Mutations in a minibinder designed against Hymenobacter nucleotide kinase

Target, nucleotide kinase from Hymenobacter: MVIHLLSGPIRSGKTTRLRRWAAGRPDVAGLLMPTDAHGRRYFLDMATGLQWPASARPGQWPVVSIGRFQFAPAAFGWANAALSGAAEAPPAWLVVDEIGPLELRGAGLAPALRQLLEAETRPQHLVLVVRAALVEQVMQHFGLARWPVVPFREQR

Starting binder: QEEVKKKLKEIIELLERKIKENPKKKKYYERKIFGLKVYLGMKIPEEILKDTDERLSKLKKEIEND

Predicted starting complex, target first:
């Protein structure tokens, strides 16, 4: 397995790049976290095209907080299940958008990612979206140096 | 909620038939089955029921034409 890190400045359009790169490719699956026109975040299952709201609704309780953003706890339940389901029939390219501070605490997408990394069968290529400032911590926390790690590149 | 879950089951059955017809694409169809089963096992938020139904209709058409 080769790990491809996609990192860059905030609002650099990383999810849009991944969607464009994946378009028309049957060998790509995984989980994206796009933002809608109102700034709300969704998880998107690339295999089915189905979405699940990640942002907490007004007045919703309990919530998962990442900085000023509030997320619905059920969204992570769905996201981990969707990612684990994609890993059961691994594509050539599996995408995980995004690994950040919540995952460094063992929450968020960490359960599904750990299961994937320890599985007997893995995708040939794993694309991880990671903020530039967190790359070292993410590599250490998940032991990613066990595999070749390269920068993600859109190859035509 | 019940209508969406009925459609999920219909599409899962269609995918299972597609695996029998084209075993070379088994993993491709299985990834879709796994994702749909996740939705079956959870209460789908009311605010996405219409959008989910529309996406499932599109997915069904794509599979039928595959």
């Amino acid at each position: 397995m080769v790990i491809h890190l996609l990192s860059g400045p905030i609002r650099s359009g990383k999810t849009t790049r991944l969607r464009r790169w994946a378009a028309g490719r049957p060998d790509v699956a995984g989980l994206l976290m796009p933002t809608d026109a109102h700034g709300r975040r969704y998880f998107l299952d690339m295999a089915t095209g189905l979405q699940w709201p990640a942002s907490a609704r007004p007045g919703q309780w309990p919530v998962v907080s990442i900085g000023r953003f509030q997320f619905a706890p059920a969204a992570f339940g769905w996201a981990n299940a969707a990612l684990s389901g994609a890993a059961e029939a691994p594509p050539a390219w599996l995408v995980v958008d995004e690994i950040g501070p919540l995952e460094l605490r063992g929450a968020g997408l960490a359960p599904a990612l750990r299961q994937l990394l320890e599985a007997e069968t893995r995708p040939q290529h794993l694309v991880l979206v990671v903020r530039a400032a967190l790359v070292e911590q993410v590599m250490q926390h998940f032991g990613l140096a066990r595999w070749p790690v390269v920068p993600f590149r859109e190859q035509r | 909620q019940e209508e969406v879950k009925k459609k999920l089951k219909e599409i899962i059955e269609l995918l299972e038939r597609k695996i029998k017809e084209n075993p070379k694409k088994k993993k491709y169809y299985e990834r879709k089955i796994f994702g749909l089963k996740v939705y079956l096992g959870m209460k789908i938020p009311e605010e996405i029921l219409k959008d989910t139904d529309e996406r499932l209709s599109k997915l069904k058409k794509e599979i039928e034409n595959d």

All structures and binding outcomes described here were computed rather than measured.

(1) The starting binder was the first reference, the design against which a variant was compared. Its tyrosine 39, in helix 2, was mutated to methionine. The tyrosine had rested against target Leu50, Trp52 and Trp78 and hydrogen-bonded to the backbone of Gln51. The predicted interaction gained strength, and this design became the reference. Met39 kept the nonpolar contacts without the hydrogen bond, while binder Arg55 gained a bond to target Gln51. A slimmer, more flexible side chain may have fitted better beside the tryptophans.

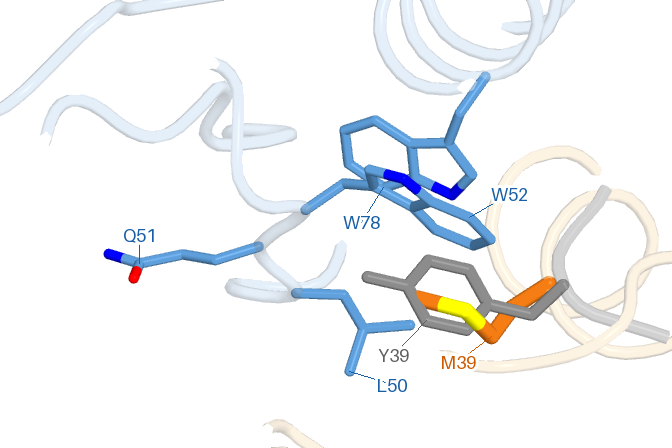
Tyrosine 39 to methionine, with the old side chain in gray, the new one in orange, and target Leu50, Gln51, Trp52 and Trp78 in blue. Throughout, dashed lines are the polar contacts of just the one model drawn; some don't hold up in repeat predictions, and the text doesn't count them.

(2) Valine 38 in helix 2 was mutated to phenylalanine, and proline 45, in the following loop, to tryptophan. They had contacted target Ala81 and Trp52, respectively. Predicted affinity was far lower, and the reference was retained. Phe38 still met Ala81, and Trp45 reached target Pro53, Ala72 and Ala74 as well as Trp52. The added contacts did not explain the loss; crowding or a less rigid loop might, but neither mutation was tested alone.

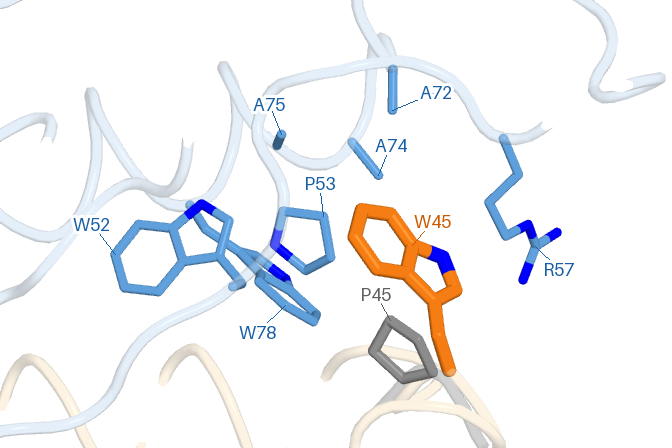
Proline 45 to tryptophan, with target residues including Trp52, Pro53, Ala72 and Ala74.

(3) Lysine 24, a loop residue with no lasting target contact, was mutated to glutamate. The variant was expected to bind about as tightly as the reference and was not kept. Glu24 also stayed clear of the target, probably the reason the charge reversal mattered little.

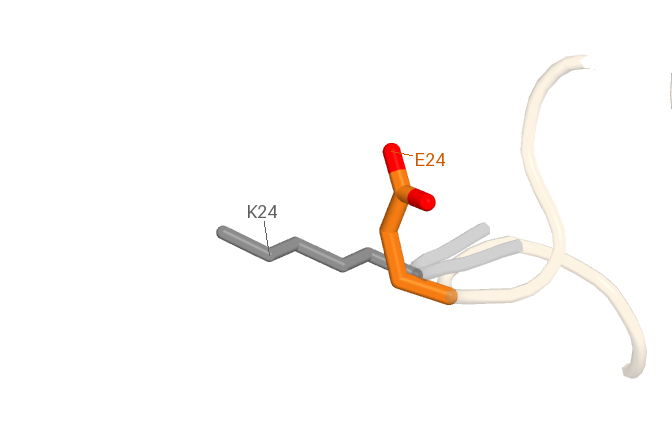
Lysine 24 to glutamate, with no target residue near enough to show.

(4) Arginine 55 in helix 3 was mutated to glutamine. The arginine had lain along target Leu50 and Gln51, hydrogen-bonding to Gln51 and the backbone of Gly49. Association was predicted to be strongly disfavored relative to the reference, which stood. Gln55 touched only Gln51, bonding to its backbone. Binder Ile48 gained contact with target Trp52, but binder Lys27 and Arg31 lost target Ala89. The shorter side chain apparently could not span the same stretch, and the distant losses suggested that the binder had shifted.

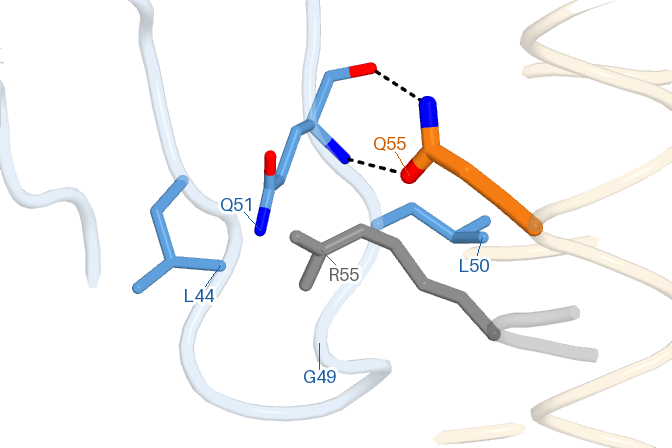
Arginine 55 to glutamine, with target Leu44, Gly49, Leu50 and Gln51.

(5) Lysine 43, a loop residue that only grazed target Trp52, was mutated to aspartate. The variant was predicted to bind about as well as the reference and was set aside. Asp43 was just as peripheral, suggesting that charge here contributed little.

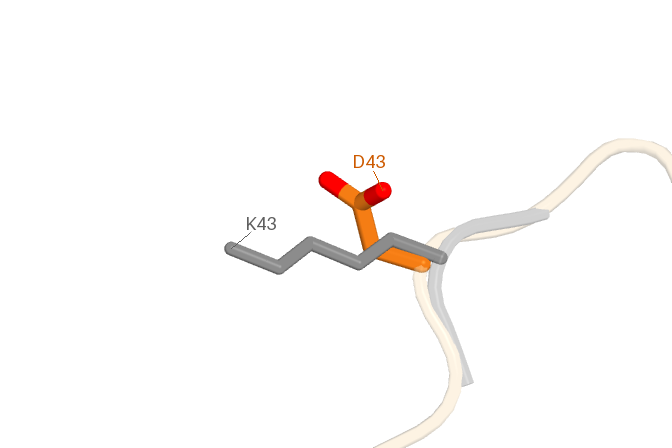
Lysine 43 to aspartate, with no target residue in drawing range.

(6) Lysine 32 in helix 2 was mutated to methionine. The lysine had contacted target Ala47 and hydrogen-bonded to its backbone. The modelled interaction lost strength, so the mutation was dropped. Met32 only brushed target Ala47 and Thr48, and binder Arg55 lost its bond to target Gly49 and its contact with Leu50. Methionine has lysine's long, unbranched shape but no amino group to donate a hydrogen bond, which probably loosened the hold on this target loop.

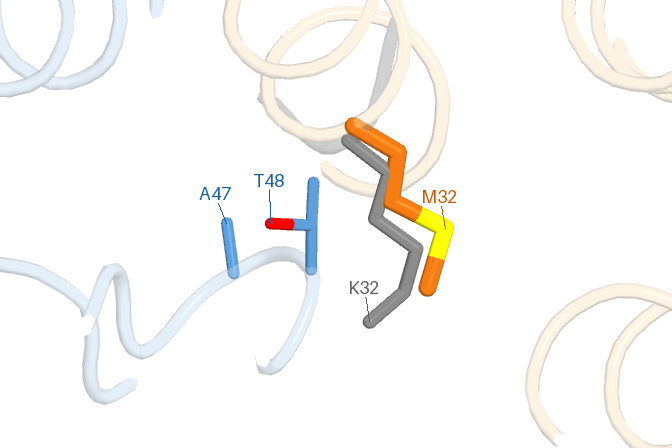
Lysine 32 to methionine, with target Ala47 and Thr48.

(7) In helix 2, lysine 27 was mutated to glycine and phenylalanine 34 to histidine. The lysine had touched target Ala89, and the phenylalanine had covered Gly85, Glu88 and Ala89. Computed affinity was higher, and this design became the reference. Gly27 made little contact, whereas His34 sat against target Gly85 and hydrogen-bonded to Ser84 and the backbones of Ala81 and Gly85. A polar ring plausibly suited a helix whose small side chains leave the backbone accessible, although the two mutations were not tested separately.

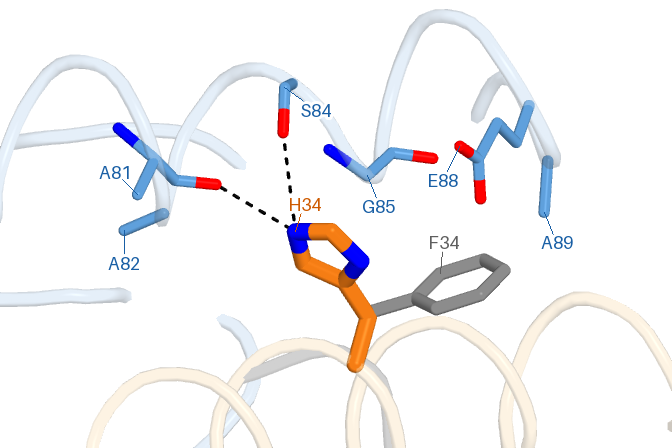
Phenylalanine 34 to histidine, with target Ala81, Ala82, Ser84, Gly85, Glu88 and Ala89.

(8) Methionine 42, a loop residue lying against target Trp52 and Trp78, was mutated to phenylalanine, and lysine 58, in helix 3 and without steady contact, to glutamate. The variant was expected to match the reference and was not adopted. Phe42 kept both tryptophans and added target Gly77 and Ala81; Glu58 remained free. Binder Arg55 moved its backbone hydrogen bond from target Gly49 to Thr48 and lay against Gly49 instead of Leu50 and Gln51. The site appeared to accommodate a ring without rewarding it.

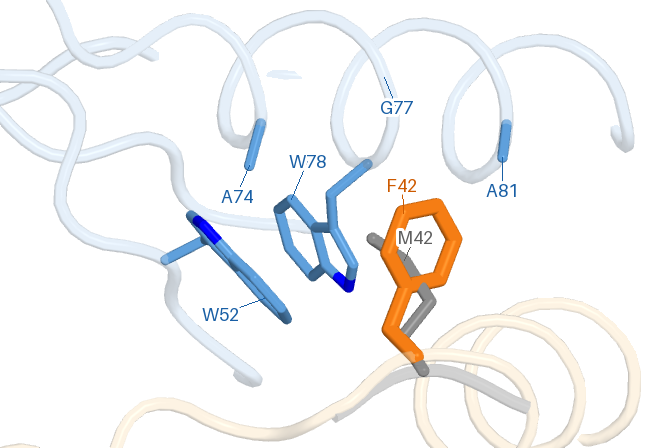
Methionine 42 to phenylalanine, with target Trp52, Ala74, Gly77, Trp78 and Ala81.

(9) Leucine 56 in helix 3, which had rested on target Leu50, was mutated to serine. Predicted association was on par with the reference, which was kept. Ser56 scarcely reached Leu50, and binder Arg31 lost its hydrogen bond to the backbone of target Pro90. Both interactions seemed dispensable, the first perhaps because binder Met39 also covered Leu50.

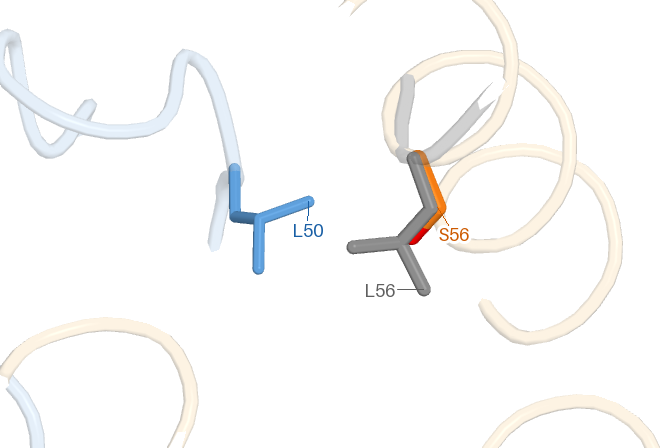
Leucine 56 to serine, with target Leu50.

(10) Methionine 42, the neighbor of target Trp52 and Trp78, was again mutated to phenylalanine, now with serine 57 to threonine at a noncontacting position in helix 3. The variant was likely to bind about as avidly as the reference and was not retained. Phe42 again extended to target Gly77 and Ala81, binder Val38 gained target Ala82, and Thr57 stayed off the interface. Methionine may already have supplied the useful coverage of the tryptophans.

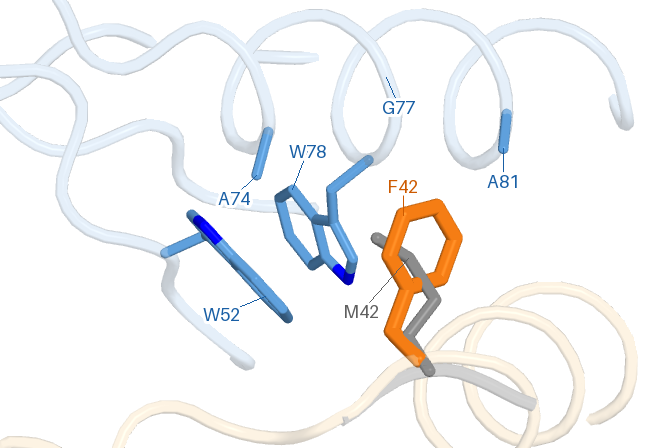
Methionine 42 to phenylalanine, beside target Trp52, Gly77, Trp78 and Ala81.

(11) Glutamate 30 in helix 2, which had skimmed target Ala89, was mutated to lysine, together with methionine 42 to phenylalanine at the two target tryptophans. The modelled interaction kept the strength of the reference, and neither mutation was carried forward. Lys30 remained marginal, Phe42 met target Trp52, Gly77 and Trp78, and binder His34 gained target Ala82. The new positive charge found no steady partner, which may explain its lack of effect.

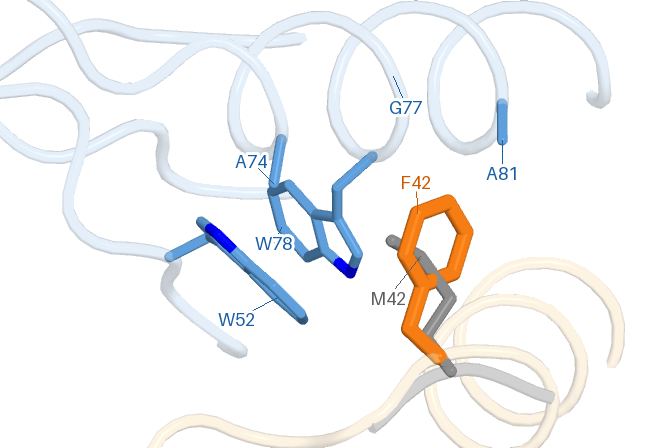
Methionine 42 to phenylalanine, near target Trp52, Gly77 and Trp78.

(12) Glutamate 30, at the fringe of target Ala89, was mutated to arginine, and glutamate 47, in the loop before helix 3, to glutamine. Glu47 had contacted target Pro53 and formed a salt bridge with Arg57. Predicted affinity was about the same, and the reference stood. Arg30 formed a salt bridge with target Glu88, Gln47 lay against Pro53 and Arg57 without ion pairing, and binder His34 gained target Ala82. The exchanged bridges may have offset each other, or both may have been worth little in competition with water.

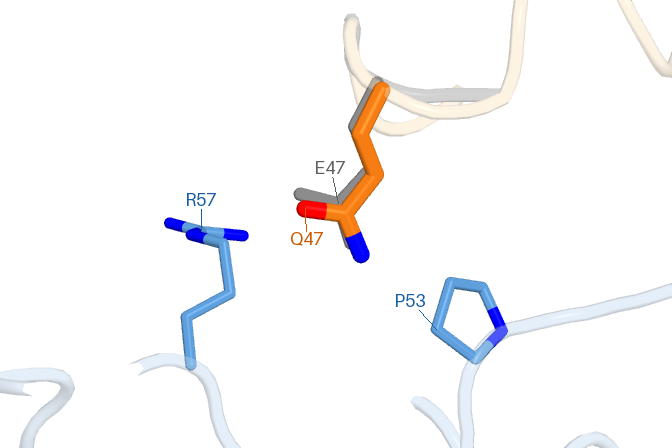
Glutamate 47 to glutamine, with target Pro53 and Arg57.

(13) Methionine 39, against target Leu50, Trp52 and Trp78, was mutated back to tyrosine, and isoleucine 48, a loop residue on target Pro53, to alanine. The variant was expected to bind more weakly than the reference and was discarded. Tyr39 recovered its hydrogen bond to the backbone of target Gln51, and Ala48 still touched Pro53. However, binder Arg31 and His34 lost their bonds to target Pro90 and Ser84, respectively. A poorer fit for tyrosine would agree with design 1, though the smaller residue at 48 could also have contributed.

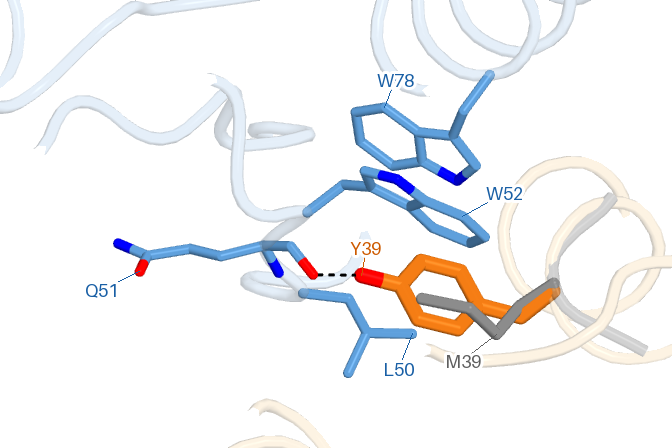
Methionine 39 to tyrosine, with target Leu50, Gln51, Trp52 and Trp78.

(14) Methionine 39 was mutated to glutamine at the same Leu50, Trp52 and Trp78 patch of the target, and aspartate 51 in helix 3, which had grazed target Gln51, to alanine. Computed association was comparable to the reference, which remained in place. Gln39 contacted Leu50 and Trp52 and hydrogen-bonded to Trp78, Ala51 made no steady contact, and binder Arg55 shifted as in design 8. Because glutamine resembles methionine in size, shape seemed more important here than a strictly nonpolar character.

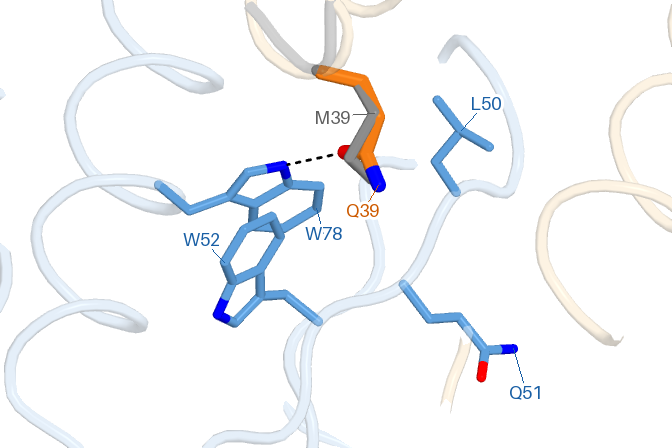
Methionine 39 to glutamine, with target Leu50, Gln51, Trp52 and Trp78.

(15) Lysine 9 was mutated to arginine and isoleucine 11 to valine, both in helix 1 and without lasting target contact. The variant was predicted to bind about as well as the reference and was not kept. Neither new residue engaged the target, and such conservative changes presumably left the fold intact.

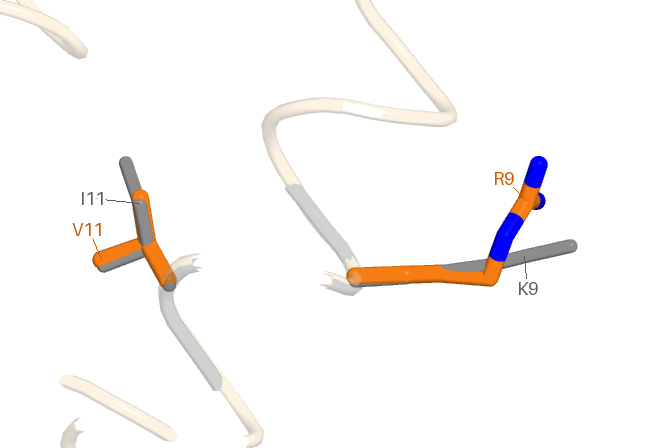
Lysine 9 to arginine and isoleucine 11 to valine, with no target residue close enough to appear.

(16) Proline 45, on target Trp52, was mutated to methionine, and leucine 59 in helix 3, on target Thr48, to glycine. The predicted interaction lost much of its strength, and the reference was retained. The variant could not be placed reliably on the target, so its contacts were unknown. Removing proline can loosen a loop, while glycine removes a side chain and destabilizes helices; either or both could have been responsible.

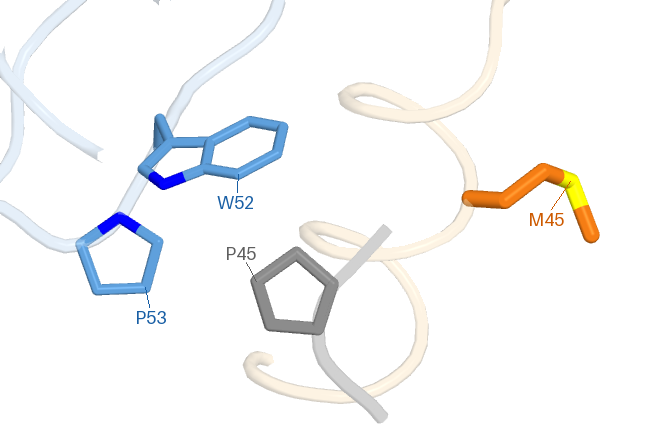
Proline 45 to methionine, overlaid on the pose of the reference, with target Trp52 and Pro53.

(17) Lysine 9 was again mutated to arginine, with glycine 41 to alanine in helix 2. Neither had steadily touched the target. Modelled affinity was essentially unchanged, and the design was not adopted. Both new residues stayed out of contact, while binder His34 gained target Ala82 and binder Arg31 lost its bond to target Pro90. These adjustments were apparently too minor to matter.

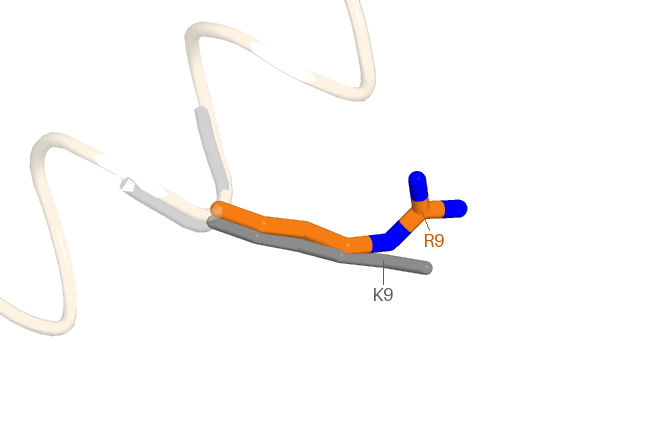
Lysine 9 to arginine, with no target residue nearby to draw.

(18) Methionine 42, against target Trp52 and Trp78, was mutated to leucine, and glutamate 47, which touched target Pro53 and paired with Arg57, to tryptophan. The variant was expected to bind about as tightly as the reference, which stood. Leu42 kept both tryptophans, and Trp47 lay against Pro53 and Arg57. The salt bridge again seemed replaceable, here perhaps compensated by the broad aromatic surface.

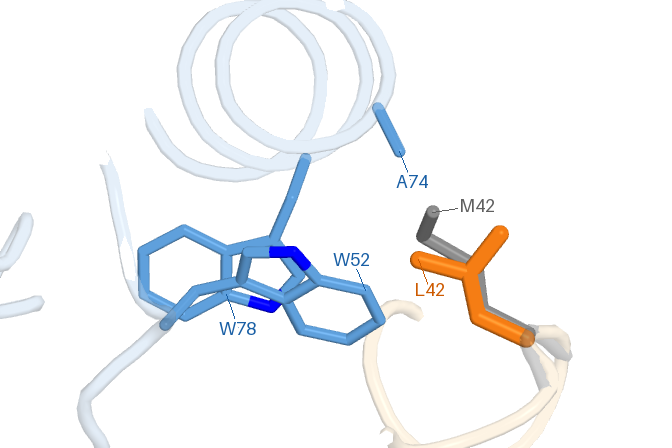
Methionine 42 to leucine, with target Trp52, Ala74 and Trp78.

Design 7 was the best overall, carrying tyrosine 39 to methionine, lysine 27 to glycine and phenylalanine 34 to histidine. It was predicted to bind far better than the starting binder, with a confidently modelled interface.

Final binder: QEEVKKKLKEIIELLERKIKENPKKKGYYERKIHGLKVMLGMKIPEEILKDTDERLSKLKKEIEND

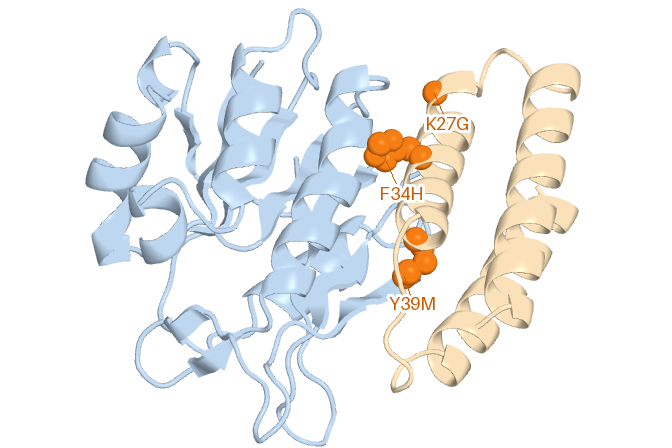
The final complex, with the target in pale blue, the binder in pale orange and the side chains that differ from the start as orange spheres.

The predictions favored a binder that covered target Leu50, Trp52 and Trp78 and formed hydrogen bonds on either side of that patch. Binder position 39 called for a slim, flexible side chain, methionine or glutamine rather than tyrosine, while position 42 accepted nonpolar methionine, leucine or phenylalanine. Long hydrogen-bond donors, Lys32 and Arg55, were favored against the target backbone from Ala47 to Gly49. On the other side, binder His34 bonded to the target helix at Ala81, Ser84 and Gly85, a choice supported only together with Gly27, and binder Arg31 held the loop at Ala89 to Pro91.

The predictions argued against shortening binder Arg55 or removing the amino group of Lys32. They also favored keeping binder Pro45, Val38 and Leu59, since replacing the proline along with either of the others caused a large loss, though individual blame was unresolved. Additional contacts at the margins, altered salt bridges and mutations away from the interface brought no predicted gain.